# Designing a nanobody against HmoA

The target was the heme-degrading monooxygenase HmoA from Streptomycetaceae.

Target sequence: MVLEIAAMEIRAGAEDEFTAAYAEVRRSVLTHPGVHEIRLVRGVESTSRFMLLVEWEDVSTHEKFRQSEQFQTWRWTLAPYLAAPSQGEHYRDV

Starting nanobody, numbered sequentially rather than by an antibody scheme: QVQLVESGGGLVQAEGSLRLSCLVSGDISSDFILGWYRQAPGKQREFVARIISGDLLVYADSVRGRFTISKDNSKKTLYLQMGSLQPEDTAVYYCRLAQRGSYWGQGTQVTVSS

This is the structural model for those sequences.
């Protein structure tokens, strides 16, 4: 299993709407077997900065998911709240 | 504080059946992910099945049609009904709760003999 970590910068004042929109699409993403867990955490020091944490079966599973209708819905739903493009990287436990 | 205790593992013949239980103590959030993982000797831990909030069920392809995940909320117990067991299903099976962090049980051994 691998952990994706992606910083998400949210437009100031849109954080609560973003969190509600995330909660609506989270369940759809979790129906994919290769998605084991998804968490969204919010910055304490920077309250418009969020970190998305996704546990994937492997990197190739995440890449295949990016071709899915669920990913398109995810992006369409959440992209309007982003102040900047978001990119994630994959990590393993040490 | 959450604790998970698995039971029901053992030795079973190929094509046999076994039912695993996981007793969950503590508070479970409304956005939970509750499921089973397994680890065979010398292999990475792999996903088996989960229930997510709203009672949606997800299975690994290797067990779909043979295993059934369920829960009993009154007993705070997660189940895995394992049918048509094969030697490849031999592993330590772990119960997992993911809600605000991840909680794991200690595991229960399942051994399928040919």
């Amino acid at each position: 299993m691998v952990l994706e970590i992606a910083a998400m910068e949210i437009r100031a004042g849109a954080e609560d709407e973003f969190t509600a929109a995330y909660a609506e699409v989270r369940r759809s993403v979790l129906t994919h077997p290769g998605v084991h867990e998804i968490r969204l955490v919010r910055g304490v020091e920077s309250t418009s900065r969020f970190m998305l944490l996704v546990e994937w079966e492997d990197v190739s599973t995440h890449e295949k998911f990016r071709q899915s209708e669920q990913f398109q819905t995810w992006r369409w739903t959440l992209a309007p709240y982003l102040a900047a493009p978001s990119q994630g990287e994959h990590y393993r436990d040490v | 504080q959450v604790q998970l205790v698995e039971s029901g593992g053992g030795l079973v013949q190929a094509e046999g059946s076994l039912r695993l239980s996981c007793l969950v103590s503590g508070d479970i959030s409304s956005d939970f992910i509750l499921g089973w993982y397994r680890q065979a000797p010398g292999k990475q831990r792999e996903f088996v099945a989960r229930i997510i909030s709203g009672d949606l069920l997800v299975y690994a392809d290797s067990v779909r049609g043979r295993f059934t995940i369920s829960k009993d909320n009154s007993k705070k117990t997660l189940y895995l009904q394992m049918g048509s067991l094969q030697p490849e299903d031999t592993a330590v099976y772990y119960c997992r709760l993911a809600q605000r962090g991840s909680y794991w049980g200690q595991g229960t051994q399942v051994t399928v003999s040919s």

The structures and binding effects described here, however plausible, were computed and not measured.

## Step 1: G54Q, V58Y, A98N

After G54Q, V58Y and A98N, the binder showed a large predicted loss in affinity relative to the starting design, which remained the current lead. Binder V58 had rested against target T31 and P33, A98 had met target E37, and G54 had grazed target R27. The variant could not be placed reliably. Each replacement added bulk, so crowding was a possible cause.

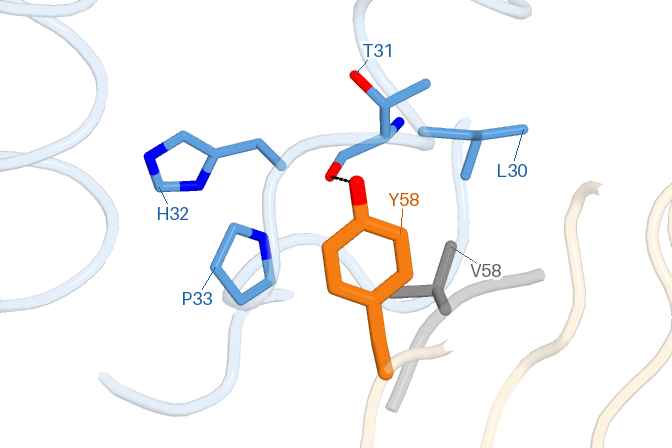
Binder V58Y beside target L30, T31, H32 and P33, with the old side chain gray, the new one orange and target residues blue. Throughout, dashed lines are the polar contacts of just the one model drawn; a bond that most other predictions lack is treated as absent in the text.

## Step 2: D31Q, I52W, G101E

For D31Q, I52W and G101E, the prediction was much weaker binding. Binder D31 had made a backbone hydrogen bond with target R26, I52 had leaned on target L30, and G101 had brushed target E37 and R39. No dependable complex emerged. Tryptophan may have been too large, or the new glutamate repelled by target E37.

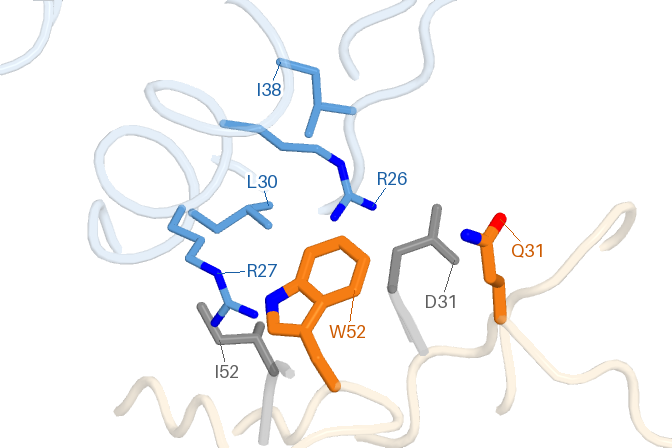
Binder I52W and D31Q with target R26, R27, L30 and I38.

## Step 3: I52Q, L56P, G101S

With I52Q, L56P and G101S, predicted binding weakened. In CDR2, binder I52 and L56 had covered target L30 and T31, respectively. Proline restricts the backbone and could have reshaped this loop, but the modelled arrangement was too uncertain to tell.

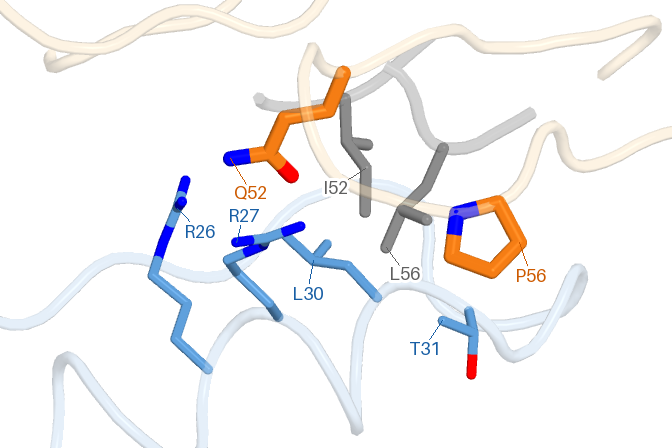
Binder I52Q and L56P laid onto the earlier pose, near target R26, R27, L30 and T31.

## Step 4: D31N, S53G, L56I

Introduced together, D31N, S53G and L56I severely compromised computed affinity. Binder D31 and S53 had made backbone hydrogen bonds with target R26 and R27, respectively, while L56 lay against target T31. The new contacts were unresolved. Removing a negative charge near arginines or loosening the loop with glycine may have mattered.

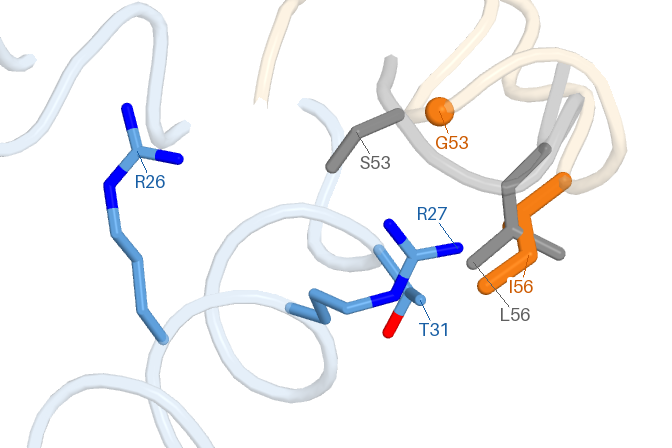
Binder L56I and S53G with target R26, R27 and T31.

## Step 5: D31E, R50G, Y59Q

After D31E, R50G and Y59Q, predicted affinity fell far below that of the current lead. Binder R50 had hydrogen-bonded to the backbone of target L30, H32 and V35, whereas Y59 only skimmed target P33. Glycine has no side chain to reach those groups, a plausible reason why no convincing fit appeared, though its effect was not isolated.

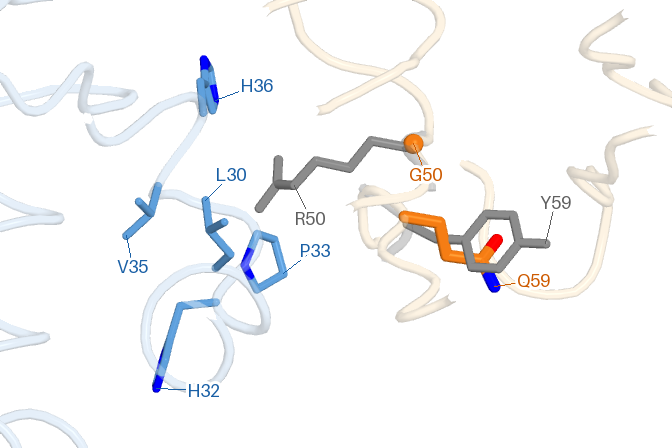
Binder R50G and Y59Q laid onto the earlier pose, near target L30, H32, P33 and V35.

## Step 6: I33L, L56F, Y59F

The predicted call on I33L, L56F and Y59F was greatly reduced binding. Binder I33 had nestled against target L30 and E37, and L56 against target T31. All the new side chains were hydrophobic, yet the binder's placement became unreliable, suggesting that shape mattered as well as chemical class.

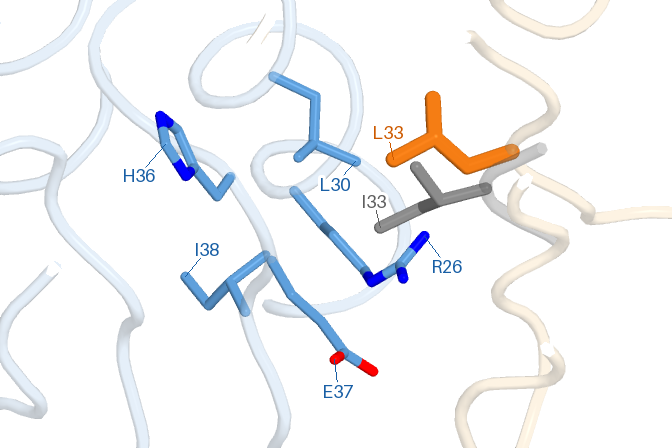
Binder I33L with target R26, L30, H36, E37 and I38.

## Step 7: R50V, G54E, R96H

With R50V, G54E and R96H, modelled binding weakened sharply. Binder R96 had formed salt bridges with target E37 and E55. Histidine is shorter and mostly neutral, and valine cannot supply the side-chain hydrogen bonds of binder R50. Both polar anchors were probably lost, although no trustworthy structure confirmed it.

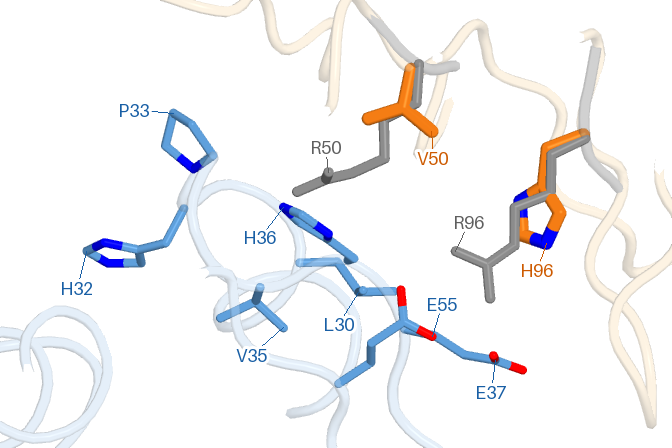
Binder R50V and R96H laid onto the earlier pose, near target L30, H32, V35, E37 and E55.

## Step 8: I33E, S53Q, L56Y

Introducing I33E, S53Q and L56Y gave a much lower expected affinity. The binding geometry was left undetermined. Binder I33 had contacted target L30 and E37, so a glutamate there would have faced a hydrophobic side chain and a like charge. The larger CDR2 residues may also have contributed.

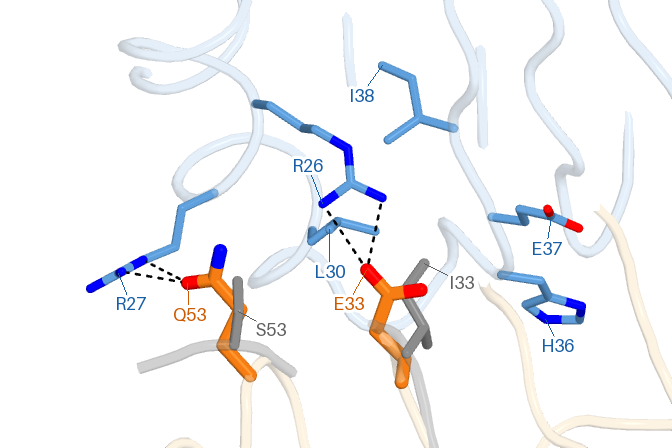
Binder I33E and S53Q with target R26, R27, L30 and E37.

## Step 9: V58H

After V58H alone, the binder showed a predicted loss in affinity. Valine had sat against target T31 and P33, and with histidine the complex was no longer well defined. This single replacement suggested that a compact, nonpolar side chain suited the spot better than a polar ring.

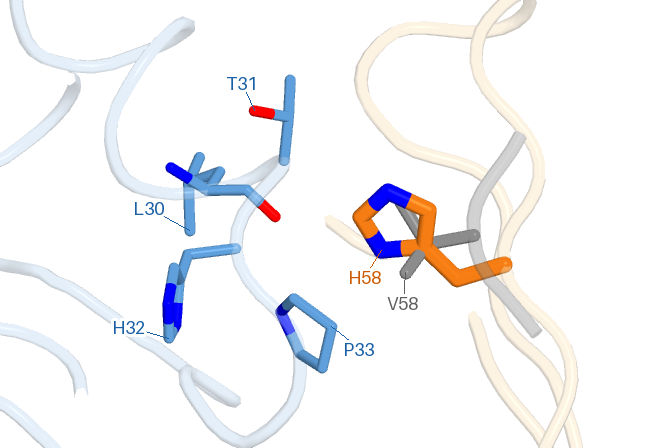
Binder V58H with target L30, T31, H32 and P33.

## Step 10: S29D

For S29D, the prediction was essentially unchanged binding. Neither serine nor aspartate at this CDR1 position kept a lasting contact with the target, so the added charge apparently had no partner. The starting design stayed the current lead.

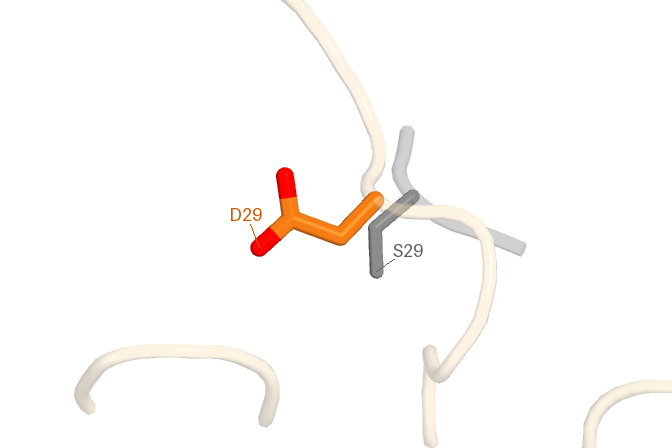
Binder S29D, with no target residue close enough to be drawn.

## Step 11: R50Q, Y59N, R96Y

With R50Q, Y59N and R96Y, predicted binding dropped steeply. As in step 7, the binder gave up the arginines that had engaged the target backbone around H32 and the acidic target residues E37 and E55. No reliable placement resulted, consistent with a need for positive charge at one or both positions.

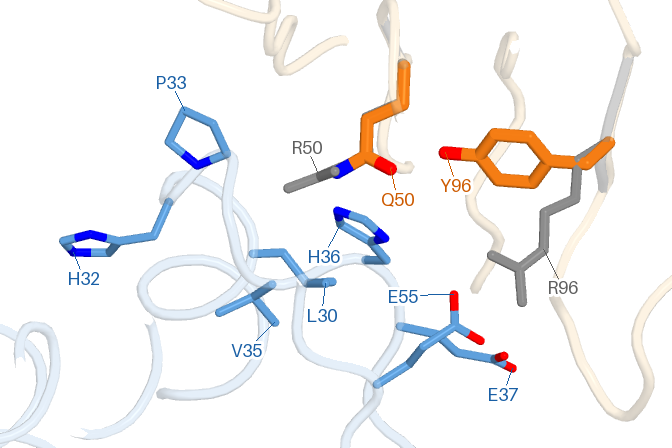
Binder R50Q and R96Y laid onto the earlier pose, near target L30, H32, V35, E37 and E55.

## Step 12: S53A, G54R, A98V

Introduced into the binder, S53A, G54R and A98V lowered computed affinity. Binder S53 and G54 had lain by target R27, where another arginine could be repelled, and valine added bulk where binder A98 had met target E37. The variant's contacts were too uncertain to test either idea.

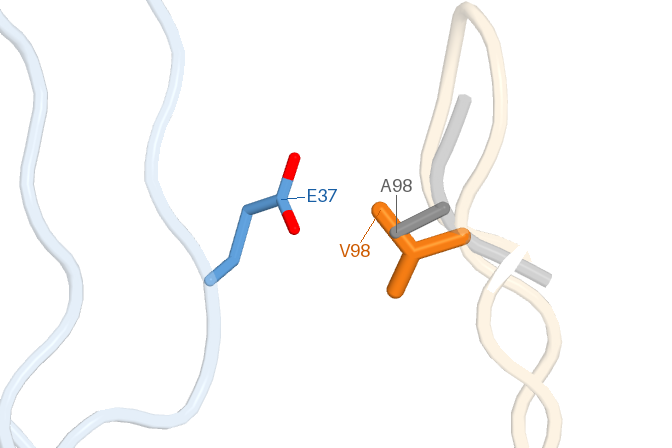
Binder A98V beside target E37.

## Step 13: I33V, G54I, L56R

After I33V, G54I and L56R, expected affinity was far below the current lead's. Valine shortened the side chain facing target L30 and E37, isoleucine displaced a flexible glycine, and arginine put a charge beside target T31. Without a credible model of the complex, these effects could not be separated.

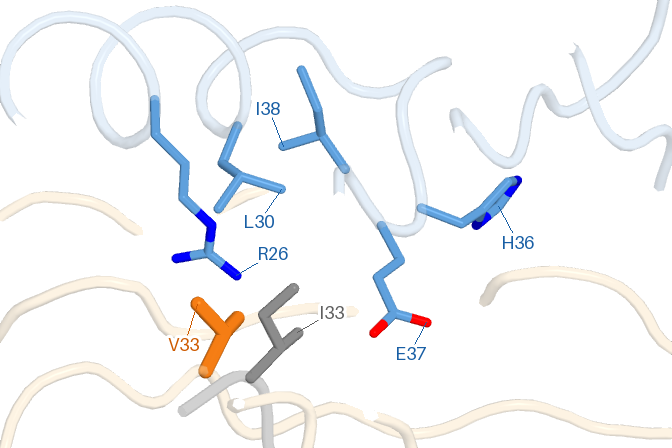
Binder I33V with target R26, L30, H36, E37 and I38.

## Step 14: S29P, S53G, G54D

The predicted call on S29P, S53G and G54D was much poorer binding. Binder S53 and G54 had bordered target R27, but the new position of the loop was unclear. An acid near that arginine was not sufficient here, perhaps because adding proline and moving a glycine disturbed the loop shapes.

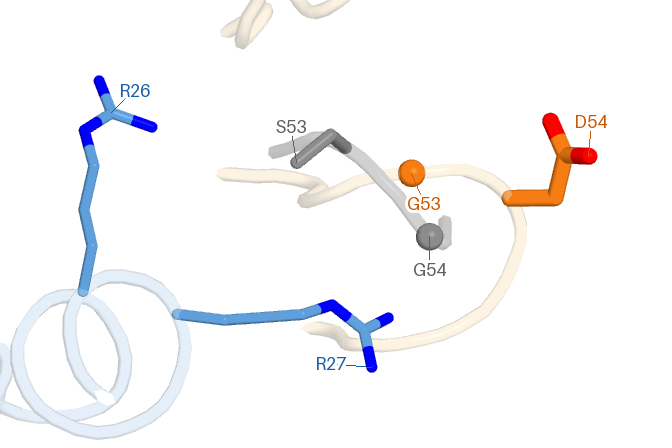
Binder S53G and G54D with target R26 and R27.

## Step 15: S53Q, Y59V, G101N

With S53Q, Y59V and G101N, modelled binding weakened greatly. Binder S53 had made a backbone hydrogen bond with target R27, while binder Y59 and G101 made only glancing contacts. The variant had no clear binding mode, and the old contacts did not explain so large a loss.

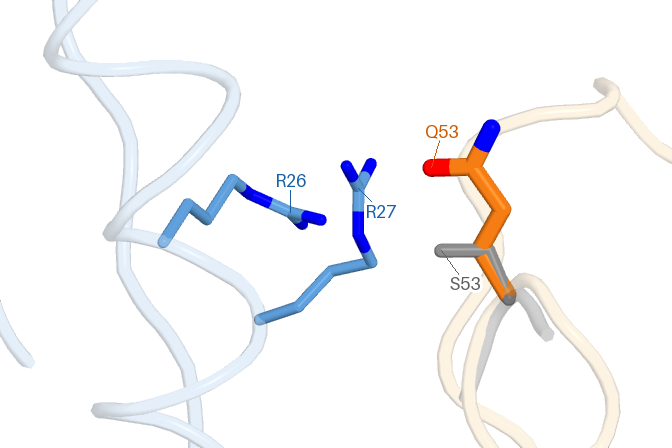
Binder S53Q with target R26 and R27.

## Step 16: S29D, R50K, S53D

Introduced together, S29D, R50K and S53D improved predicted affinity, and this variant became the current lead. Where serine had offered a backbone hydrogen bond, binder D53 formed salt bridges with target R26 and R27. Target R27 also gained a salt bridge from binder D55 and contact with binder L56, although binder D31 lost its bond to target R26.

Binder K50 kept hydrogen bonds to the backbone of target L30 and V35 but not H32, and binder D29 remained unengaged. Matching acid to the arginines of the target helix was the likeliest benefit, though S53D was not tested alone.

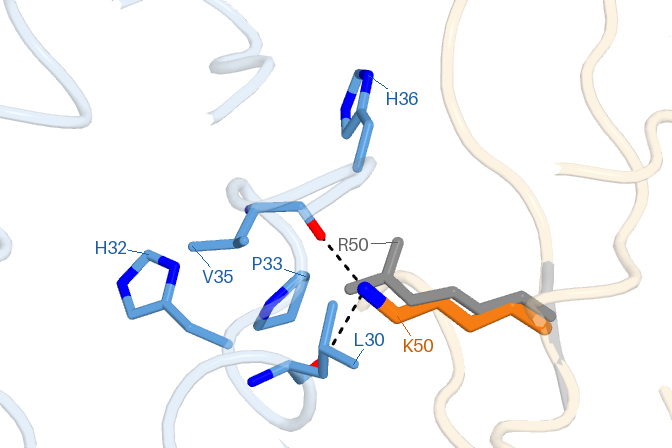
Binder R50K with target L30, H32, P33, V35 and H36.

## Step 17: F32L

After F32L, the binder showed a predicted gain in affinity and became the current lead. Phenylalanine had only grazed target R26, and leucine made no persistent contact, so the effect seemed indirect. Binder K50 gained a hydrogen bond to the backbone of target H32. Binder Q99 gained a hydrogen bond to target R26 and a backbone hydrogen bond with target E37, while binder F47 lost contact with target H36.

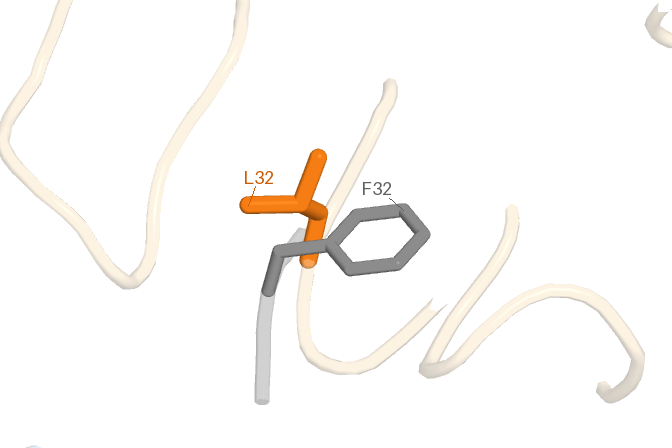
Binder F32L, with no target residue near enough to be drawn.

## Step 18: L32F, L56S, R100N

For L32F, L56S and R100N, the prediction was reduced binding, and the step 17 design stayed the current lead. Binder L56 had lain against target R27 and T31, contacts that serine did not maintain. The salt bridges from binder D53 to target R26 and from binder D55 to target R27 vanished, as did the bond from binder Q99 to target R26.

Binder N100 gained a hydrogen bond to target R39 and binder I52 reached target T31, while the restored F32 made no steady contact. Leucine at 56 may have been supporting the neighbouring salt bridges.

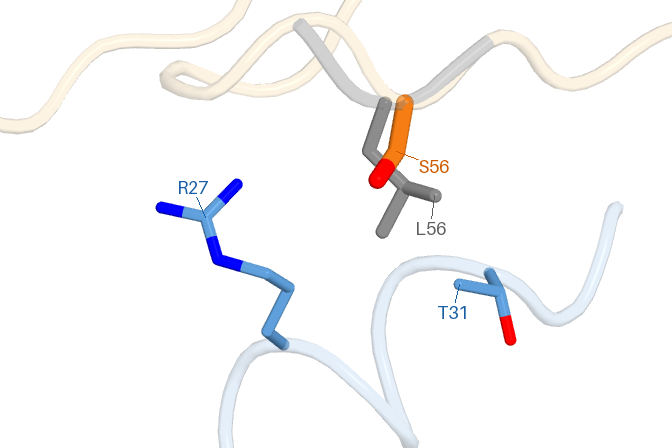
Binder L56S with target R27 and T31.

## Step 19: L32F, I52S, R100N

With L32F, I52S and R100N, predicted binding improved greatly, giving a new current lead in a shifted pose. Binder R100 had lacked a stable partner, but N100 hydrogen-bonded to target Y22 and the backbone of target L40, and fitted against target Y22 and R39. Binder S52 gave up the isoleucine's contact with target L30 and just brushed target T31, while binder F32 lightly touched target L30.

Binder D29 and D31 now formed salt bridges with target R26, and D31 also met target R27. In exchange, binder Y37 lost its packing against target H36, F47 its contact with target P33, and K50 its bond to the backbone of target L30.

Step 18 had shared L32F and R100N, so the difference lay in placing serine at 52 rather than 56. A smaller residue at 52, with L56 retained, may have let the binder settle where N100 and the CDR1 acids could engage.

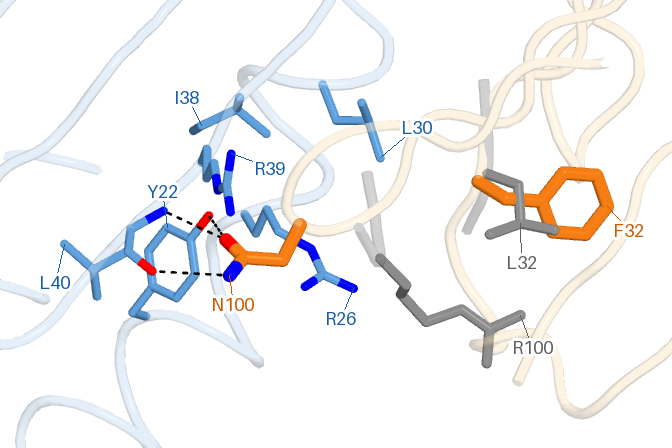
Binder R100N and L32F, with the old binder laid onto the new pose, near target Y22, R26, L30, R39 and L40.

## What this target wants from a binder

The best design overall came from step 19, with far stronger predicted binding than the start and a confidently modelled interface. It carried S29D, R50K, I52S, S53D and R100N, with position 32 back to phenylalanine.

Final sequence: QVQLVESGGGLVQAEGSLRLSCLVSGDIDSDFILGWYRQAPGKQREFVAKISDGDLLVYADSVRGRFTISKDNSKKTLYLQMGSLQPEDTAVYYCRLAQNGSYWGQGTQVTVSS

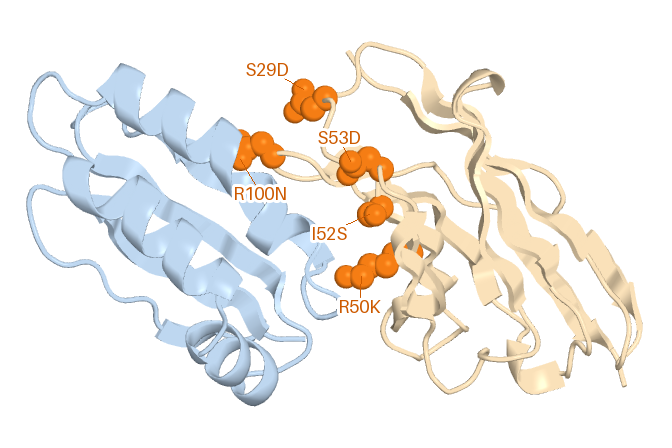
The whole final complex, with the target pale blue, the binder pale orange and side chains that differ from the start as orange spheres.

The predictions favored complementary charge on two target patches. Target R26 and R27 suited aspartates at binder positions 29, 31 and 53, although D29 found its partner only after the pose shifted. Target E37 and E55 suited the long, positive side chain of binder R96.

They also favored well-placed hydrogen bonds. Binder position 50 suited a positively charged donor, finally a lysine reaching the backbone of target P33 and V35. Position 100 suited a short amide beside target Y22, R39 and L40. Binder G101 paired backbone to backbone with target I38, S102 bonded to target E37, and Y37 to target H36.

Nonpolar contact came from binder I33 against target L30 and T31, V58 against target P33, and F47 against target H36. The favored design combined these with a small serine at binder position 52 and leucine at 56.

The predictions argued against histidine at binder position 58. They also disfavored combinations that removed positive charge at 50 or 96, replaced binder I33, G54, L56 or G101, or enlarged A98, though those warnings rested on grouped replacements and could not be pinned on any one residue.